# Reading a nanobody interface on FabG

The surface we examined was an exposed strand edge flanked by helices, with a phenylalanine on the strand and acidic side chains around it. It belonged to FabG, the 3-oxoacyl-[acyl-carrier-protein] reductase from Alphaproteobacteria, and our binder was a nanobody of 123 residues. All structures and binding effects here were computed, not measured, and may be mistaken.

The target sequence: MKTALITGAARGIGLATADVLIEAGWQVALVDRDGDALAEAVTTRDNVHGIFCDVSDPDAVDGMITETLRHFGRIDGLVNNAGVADFGPIEETGFDRWKTVMETNLDGVFLCTQAATPALKDSRGAIVNIASISGLRASTLRVAYGTSKAAVIQLTLQQAVELGEYGIRANAVCPGPVKTKLAMAVHSQDIIDAYHDAIPLNRYGSEREIADVIAFLLSDKASFVTGQTIAADGGFEATGVGLPALRK

The starting nanobody: QVQLQESGGGLVQPGGSLRLSCAASGFTFSKSFMNWVRQAPGEGREWVSSITGSGRYTYYADSVKGRFTIARDNVKNTLYLLMDSLKSDDTAVYYCARLKFGAPVYGGVYDSWGQGTQVTVSS

The two are predicted to dock like this:
Amino acid sequence: MKTALITGAARGIGLATADVLIEAGWQVALVDRDGDALAEAVTTRDNVHGIFCDVSDPDAVDGMITETLRHFGRIDGLVNNAGVADFGPIEETGFDRWKTVMETNLDGVFLCTQAATPALKDSRGAIVNIASISGLRASTLRVAYGTSKAAVIQLTLQQAVELGEYGIRANAVCPGPVKTKLAMAVHSQDIIDAYHDAIPLNRYGSEREIADVIAFLLSDKASFVTGQTIAADGGFEATGVGLPALRK
Amino acid sequence: QVQLQESGGGLVQPGGSLRLSCAASGFTFSKSFMNWVRQAPGEGREWVSSITGSGRYTYYADSVKGRFTIARDNVKNTLYLLMDSLKSDDTAVYYCARLKFGAPVYGGVYDSWGQGTQVTVSS
Repeated sequence: MKTALITGAARGIGLATADVLIEAGWQVALVDRDGDALAEAVTTRDNVHGIFCDVSDPDAVDGMITETLRHFGRIDGLVNNAGVADFGPIEETGFDRWKTVMETNLDGVFLCTQAATPALKDSRGAIVNIASISGLRASTLRVAYGTSKAAVIQLTLQQAVELGEYGIRANAVCPGPVKTKLAMAVHSQDIIDAYHDAIPLNRYGSEREIADVIAFLLSDKASFVTGQTIAADGGFEATGVGLPALRK
Repeated sequence: QVQLQESGGGLVQPGGSLRLSCAASGFTFSKSFMNWVRQAPGEGREWVSSITGSGRYTYYADSVKGRFTIARDNVKNTLYLLMDSLKSDDTAVYYCARLKFGAPVYGGVYDSWGQGTQVTVSS
């Protein structure tokens, strides 16, 4: 039975990815620093094991790998999905906020991959790193966030090149706007309309739609896919500057 | 500095009840998984119960299920263990413990411990 380790797995894309993989016959280590959300996710699911971990902490990451191997005996897929957002103007982004974003979004990917590499060599496994369209093009008020996600994209290339000789594949997924409870609660109708107009598919994606791309990249159907960056964004990044007025 | 201090232990008759408390300071109590662990004379430590940071989810060892209740007060930063229908086998030192990052969500490894409080069940 294949084992996936998923960070940021208590909710959102991470949890949806766990559900897709469970349906495909995988067992999953659900990793999150939000203990309440993690407990809820674990309580309602079979074939999972919850691990309380902040990916920015190297000792916690080492413990996470050890516990995953103790419980499941193998790691076939690593999904680096844990992340934080911190939005604001460049001139108002304090260095402590910058560091907090980098420690989770970038250092966490590095730490988790480094710690999981021996197990991934043994299984000839796969890595999927969750970046963002904000890592491909600048997004408003995403100084630290966008920078961290661009660095994750480059780190994915390094992983693919260096680990390929061991049969390990590494790819990045760049989600666009996703219809989450949080997004729907905080986005004004004007923001929603603007995104619908700018996205070629004219809608937000679902968490499940992103999870399906992740699961494909982990699967044997992607056996020759490595070092790639896939925007799962309804075409948003591909448009460059979309001008709805040109349709008038 | 993390500090955990248990209290409320004592001598009780079989079938009796006790309420243990654990005062916590030096960390964000409301975001921590908290646990009760006990150690009987000459035995290793045994996990008893766990509670999530919000208190919404609780977990119990089979040996105490239905008799013990774990609770927390995030305003007072206090963890509780309400023990009913006590048996002689419940005699132990009871410890309040915080779950370590990188550990499984229950039955895991703890990074902070209290000094313990003695519970003795005898006629």

We numbered each chain sequentially, without an antibody numbering scheme. At the start, the binder's CDR3 lay along the strand, where G102 and A103 made backbone hydrogen bonds with target F52, and V105 did so with target G50. From CDR2, T52 and S54 hydrogen-bonded to target D36.

## 1. A to D at position 103

Changing A to D at position 103 made the nanobody a worse predicted binder. The alanine had paired its backbone with target F52, whereas the aspartate candidate could not be placed reliably. Negative charge was perhaps unwelcome so near target E67.

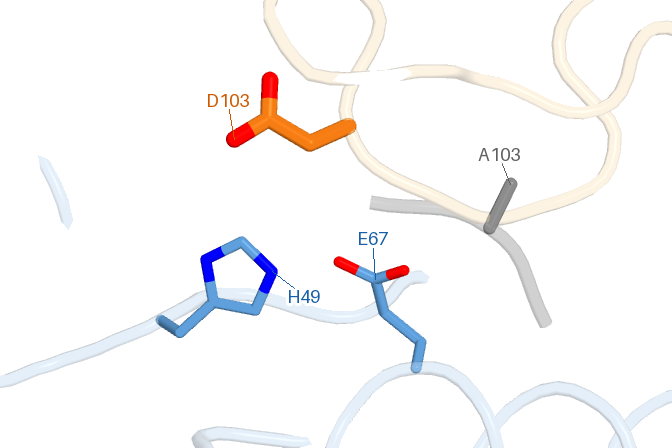
A to D at position 103, overlaid on the earlier pose, with the old side chain gray, the new one orange, and target H49 and E67 blue. Dashes in these pictures mark polar contacts in a single prediction; some don't hold up in repeat predictions, and the text doesn't count them.

## 2. L to G at position 99

When L to G at position 99 was introduced into the starting design, predicted binding declined. This CDR3 leucine had rested against target F52, and with glycine no dependable complex emerged. Removing the side chain probably took away useful hydrophobic cover for the ring.

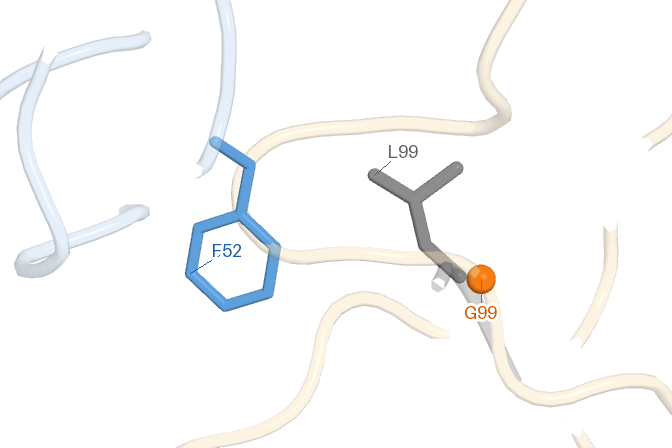
L to G at position 99, overlaid on the earlier pose beside target F52.

## 3. F to I at position 33

The modelled interaction benefited from F to I at position 33, in CDR1. Phenylalanine had touched target G35; isoleucine met target F52, while binder T52 and Y57 gained packing on target G35 and D36, respectively. The smaller side chain may have let the loops settle better. This candidate became the current lead.

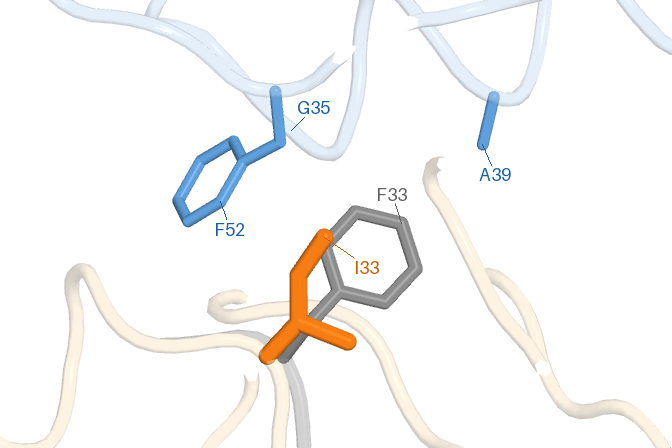
F to I at position 33, with target G35, A39 and F52.

## 4. G to A at position 102

As a result of G to A at position 102, much predicted affinity was lost. The backbone bond to target F52 survived, but the newly gained CDR2 packing disappeared, and binder F101 left target C53. Apparently even a methyl group was hard to accommodate here.

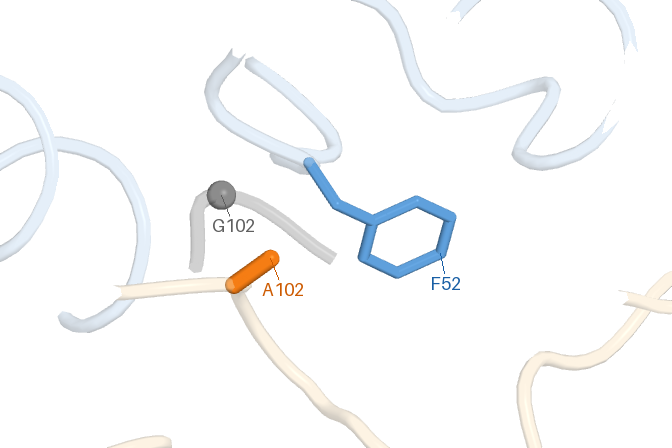
G to A at position 102 beside target F52, with the old binder overlaid on the new pose.

## 5. P to V at position 104

The candidate with P to V at position 104 was predicted to bind less tightly than the current lead. Proline had leaned on target E67, and valine met target H49 instead. The proline ring may have helped hold CDR3 in shape.

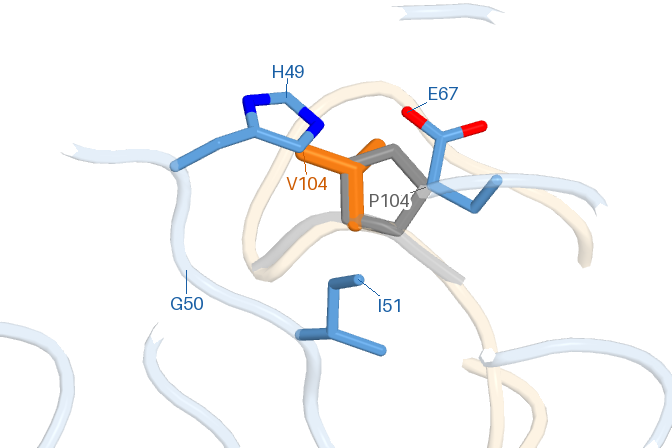
P to V at position 104, with target H49, G50, I51 and E67.

## 6. K to L at position 100

For K to L at position 100, the prediction was a sharp reduction in affinity. This CDR3 lysine had only grazed target F52, yet the leucine candidate had no convincing placement. So faint a contact did not explain the loss, though positive charge may have suited the acidic surroundings.

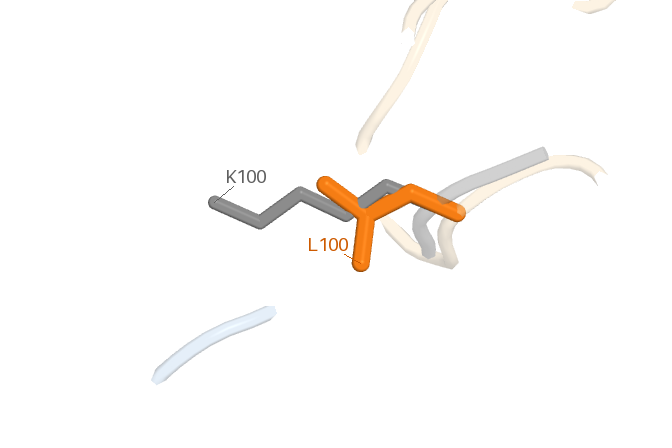
K to L at position 100, with no target residue near enough to draw.

## 7. G to N at position 102

Changing G to N at position 102 made the nanobody a far worse predicted binder. Glycine had bonded to the backbone of target F52; with asparagine, the binding geometry became uncertain. As with alanine, the likely trouble was limited room or a backbone shape that favored glycine.

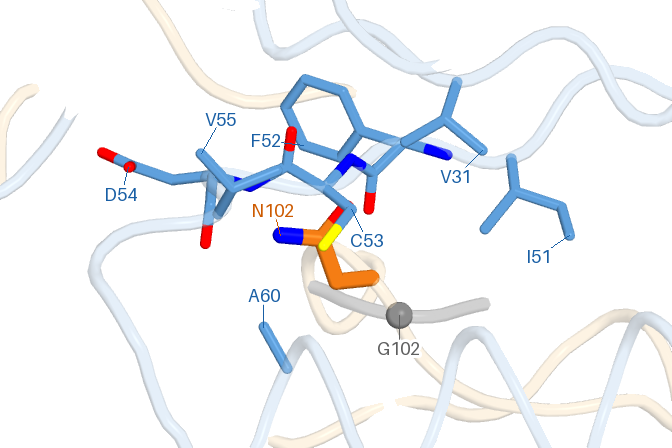
G to N at position 102, overlaid on the earlier pose near target I51, F52, C53 and A60.

## 8. V to T at position 109

When V to T at position 109 entered the current lead, predicted binding improved. Neither residue at this CDR3 position kept a consistent hold on the target. Elsewhere, binder V105 regained packing on target G50, while binder T52 lost its contact with target G35, and binder Y57 lost packing on target D36 and a hydrogen bond to target E40. These shifts did not explain the gain. We carried threonine forward alongside I33.

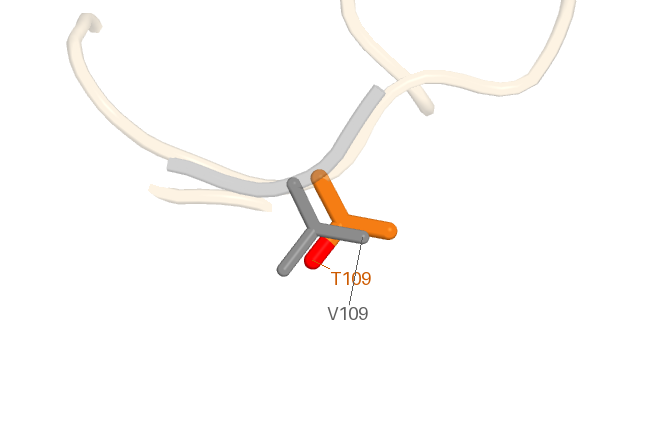
V to T at position 109, with no target residue near enough to draw.

## 9. I to F at position 33

The modelled interaction suffered greatly from I to F at position 33, which restored the starting residue. Both side chains touched target G35 and F52, so the partners alone offered no explanation. Both comparisons at this position favored isoleucine, perhaps for its shape.

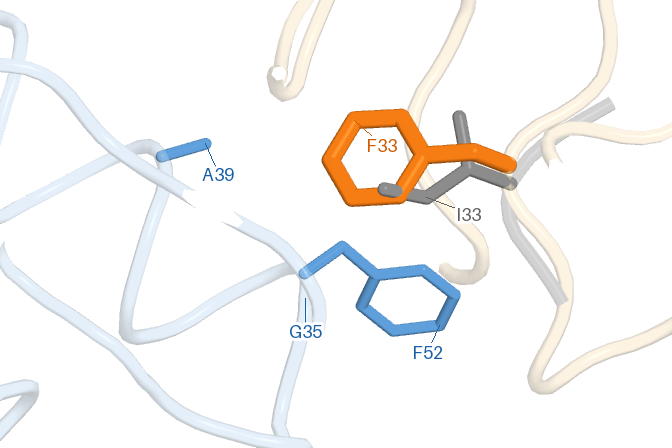
I to F at position 33, with target G35, A39 and F52.

## 10. L to Y at position 99

With L to Y at position 99, a great deal of computed affinity was lost. Leucine had lain against target F52, but the tyrosine candidate found no reliable arrangement. Together with glycine, this suggested a space suited to a medium-sized nonpolar side chain.

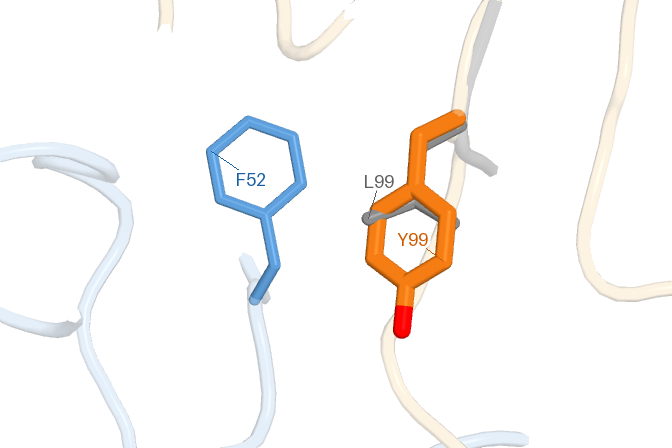
L to Y at position 99, overlaid on the earlier pose beside target F52.

## 11. G to R at position 102

The candidate with G to R at position 102 was expected to bind far less tightly than the current lead. Glycine's backbone pairing with target F52 gave way to an uncertain complex. Small, polar and charged replacements had all fared badly, pointing to a need for glycine itself.

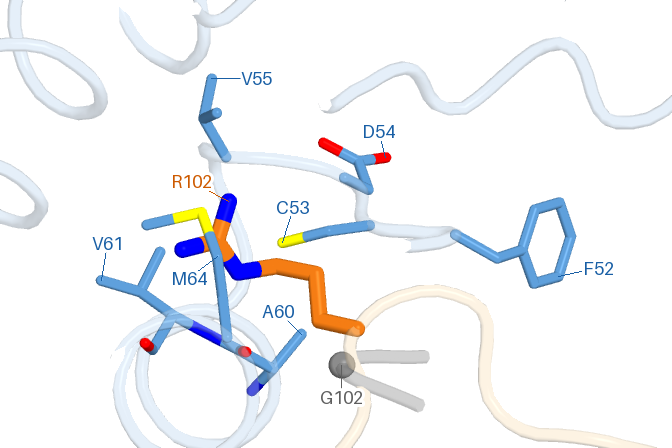
G to R at position 102, overlaid on the earlier pose near target F52, V55, A60 and M64.

## 12. F to R at position 101

We classed F to R at position 101 as reducing predicted affinity. This CDR3 phenylalanine had spread across target R33, F52, C53 and D54, whereas arginine kept only F52. Binder Y57 and P104 picked up contacts, but these apparently could not replace the ring's broad packing.

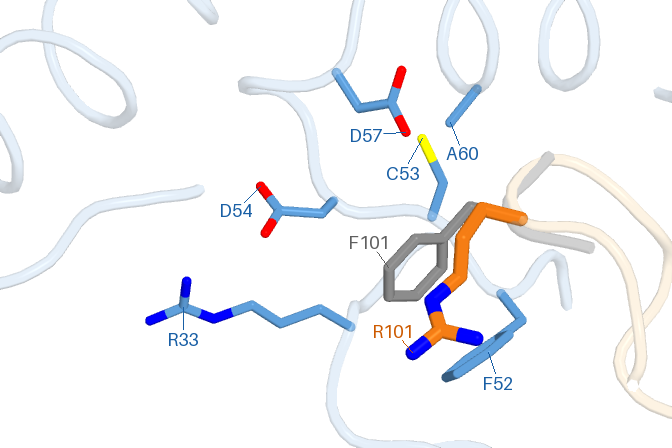
F to R at position 101, with target R33, F52, C53 and D54.

## 13. A to W at position 103

Changing A to W at position 103 made the nanobody a better predicted binder. Alanine had offered a backbone bond to target F52; tryptophan lay against target L38, A39 and F52, plausibly covering a hydrophobic patch between helix and strand.

The nanobody also shifted. Its G53 and Y57 gained hydrogen bonds to target D36 and E40, respectively, and its K100 formed a salt bridge with target D59, while its F101 left target F52, C53 and D54. This candidate became the current lead.

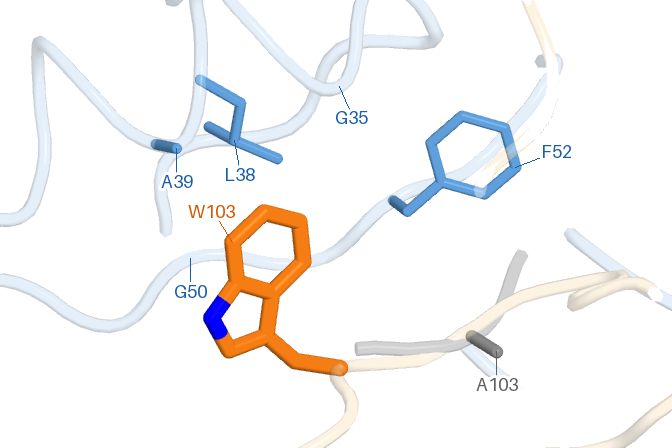
A to W at position 103 near target L38, A39 and F52, with the old binder overlaid on the new pose.

## 14. F to K at position 101

When F to K at position 101 was introduced, predicted binding declined steeply. Phenylalanine had by then settled against target D59, A60 and G63, and lysine left the placement in doubt. Despite the nearby acid, this position seemed to need a packing surface more than a positive charge.

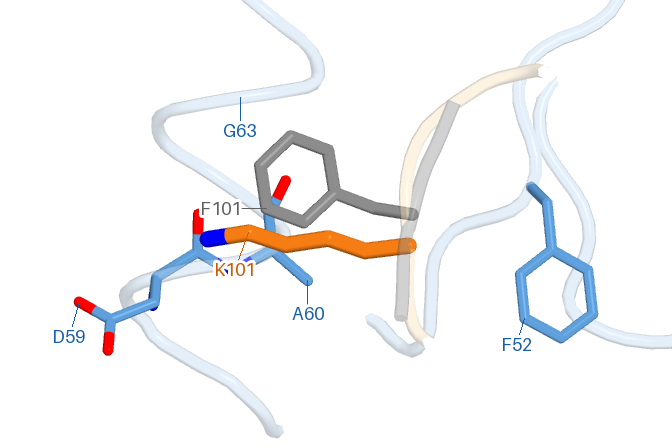
F to K at position 101, with target F52, D59, A60 and G63.

## 15. W to G at position 103

The modelled interaction suffered from W to G at position 103. Packing on target L38, A39 and F52 gave way to the earlier backbone bond with F52. The nanobody moved, its F101 returned to target F52 and C53, and its K100 lost the salt bridge to target D59. This reversal suggested that tryptophan had supported the shifted arrangement.

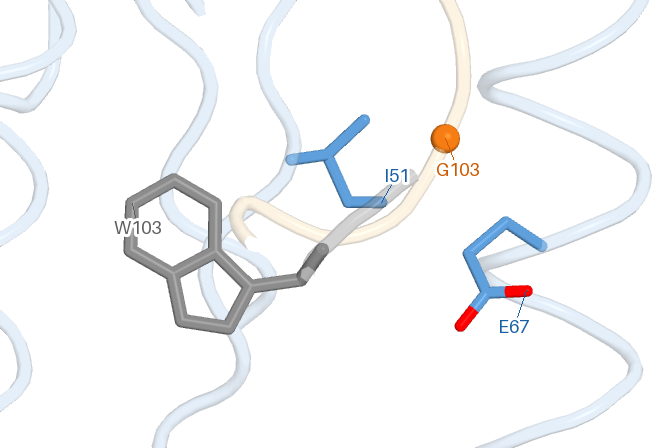
W to G at position 103 near target I51 and E67, with the old binder overlaid on the new pose.

## 16. W to I at position 103

As a result of W to I at position 103, predicted affinity fell heavily. Isoleucine missed the patch tryptophan had covered and merely brushed target H49, G50, I51 and E67. Binder Y106 also lost its hold on target H49, G50 and E67. Hydrophobicity alone was apparently insufficient without the indole's reach and shape.

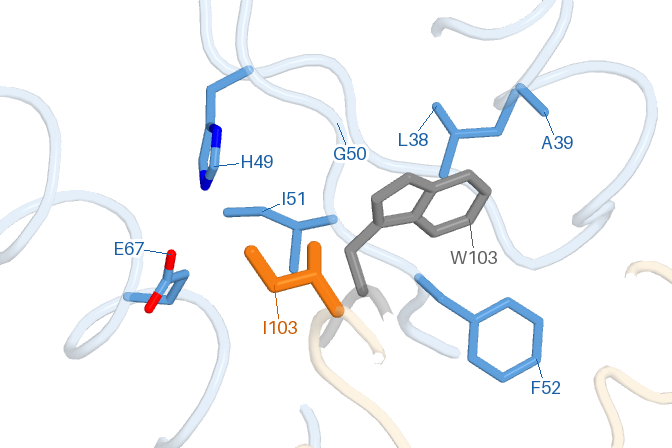
W to I at position 103, with target L38, A39, H49, F52 and E67.

## 17. L to M at position 99

The candidate with L to M at position 99 was predicted to bind about as tightly as the current lead. Both side chains rested on target F52, consistent with their similar size and nonpolar character. Leucine stayed.

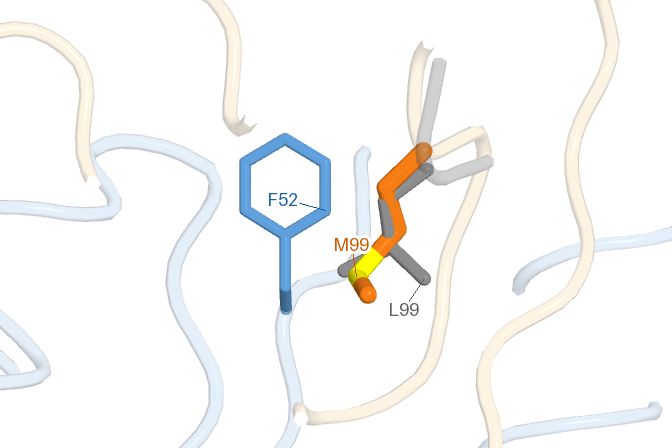
L to M at position 99, beside target F52.

## What this surface favored

The best design combined F to I at position 33, V to T at position 109 and A to W at position 103. It was predicted to bind far better than the start, with a confidently modelled interface.

Its sequence: QVQLQESGGGLVQPGGSLRLSCAASGFTFSKSIMNWVRQAPGEGREWVSSITGSGRYTYYADSVKGRFTIARDNVKNTLYLLMDSLKSDDTAVYYCARLKFGWPVYGGTYDSWGQGTQVTVSS

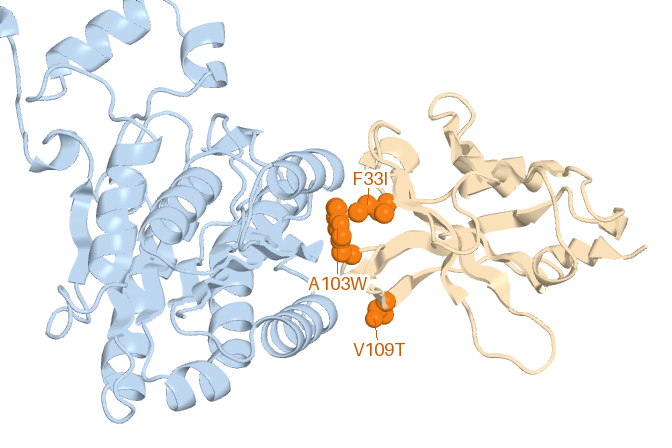
The whole final complex, with the target pale blue, the binder pale orange and the side chains that differ from the start as orange spheres.

The predictions favored a binder that surrounded target F52 with well-fitted hydrophobic side chains: isoleucine at 33, leucine or methionine at 99, and tryptophan at 103, reaching to target L38 and A39. They preferred glycine at 102 for backbone pairing, phenylalanine at 101 for packing, proline at 104 and, for unclear reasons, threonine at 109.

Around that center, the final model met the target's acids with polar and basic partners. Binder T52, G53 and S54 bonded to target D36, binder R56 and Y57 to target E40, and binder K100 to target D57 and D59. Binder Y106 held the strand at target G50. Of these positions, only 100 was varied.

The predictions argued against any side chain at 102, positive charge at 101, aspartate, glycine or isoleucine at 103, an aromatic ring at 33 or 99, an empty space at 99, and trading the lysine at 100 for leucine.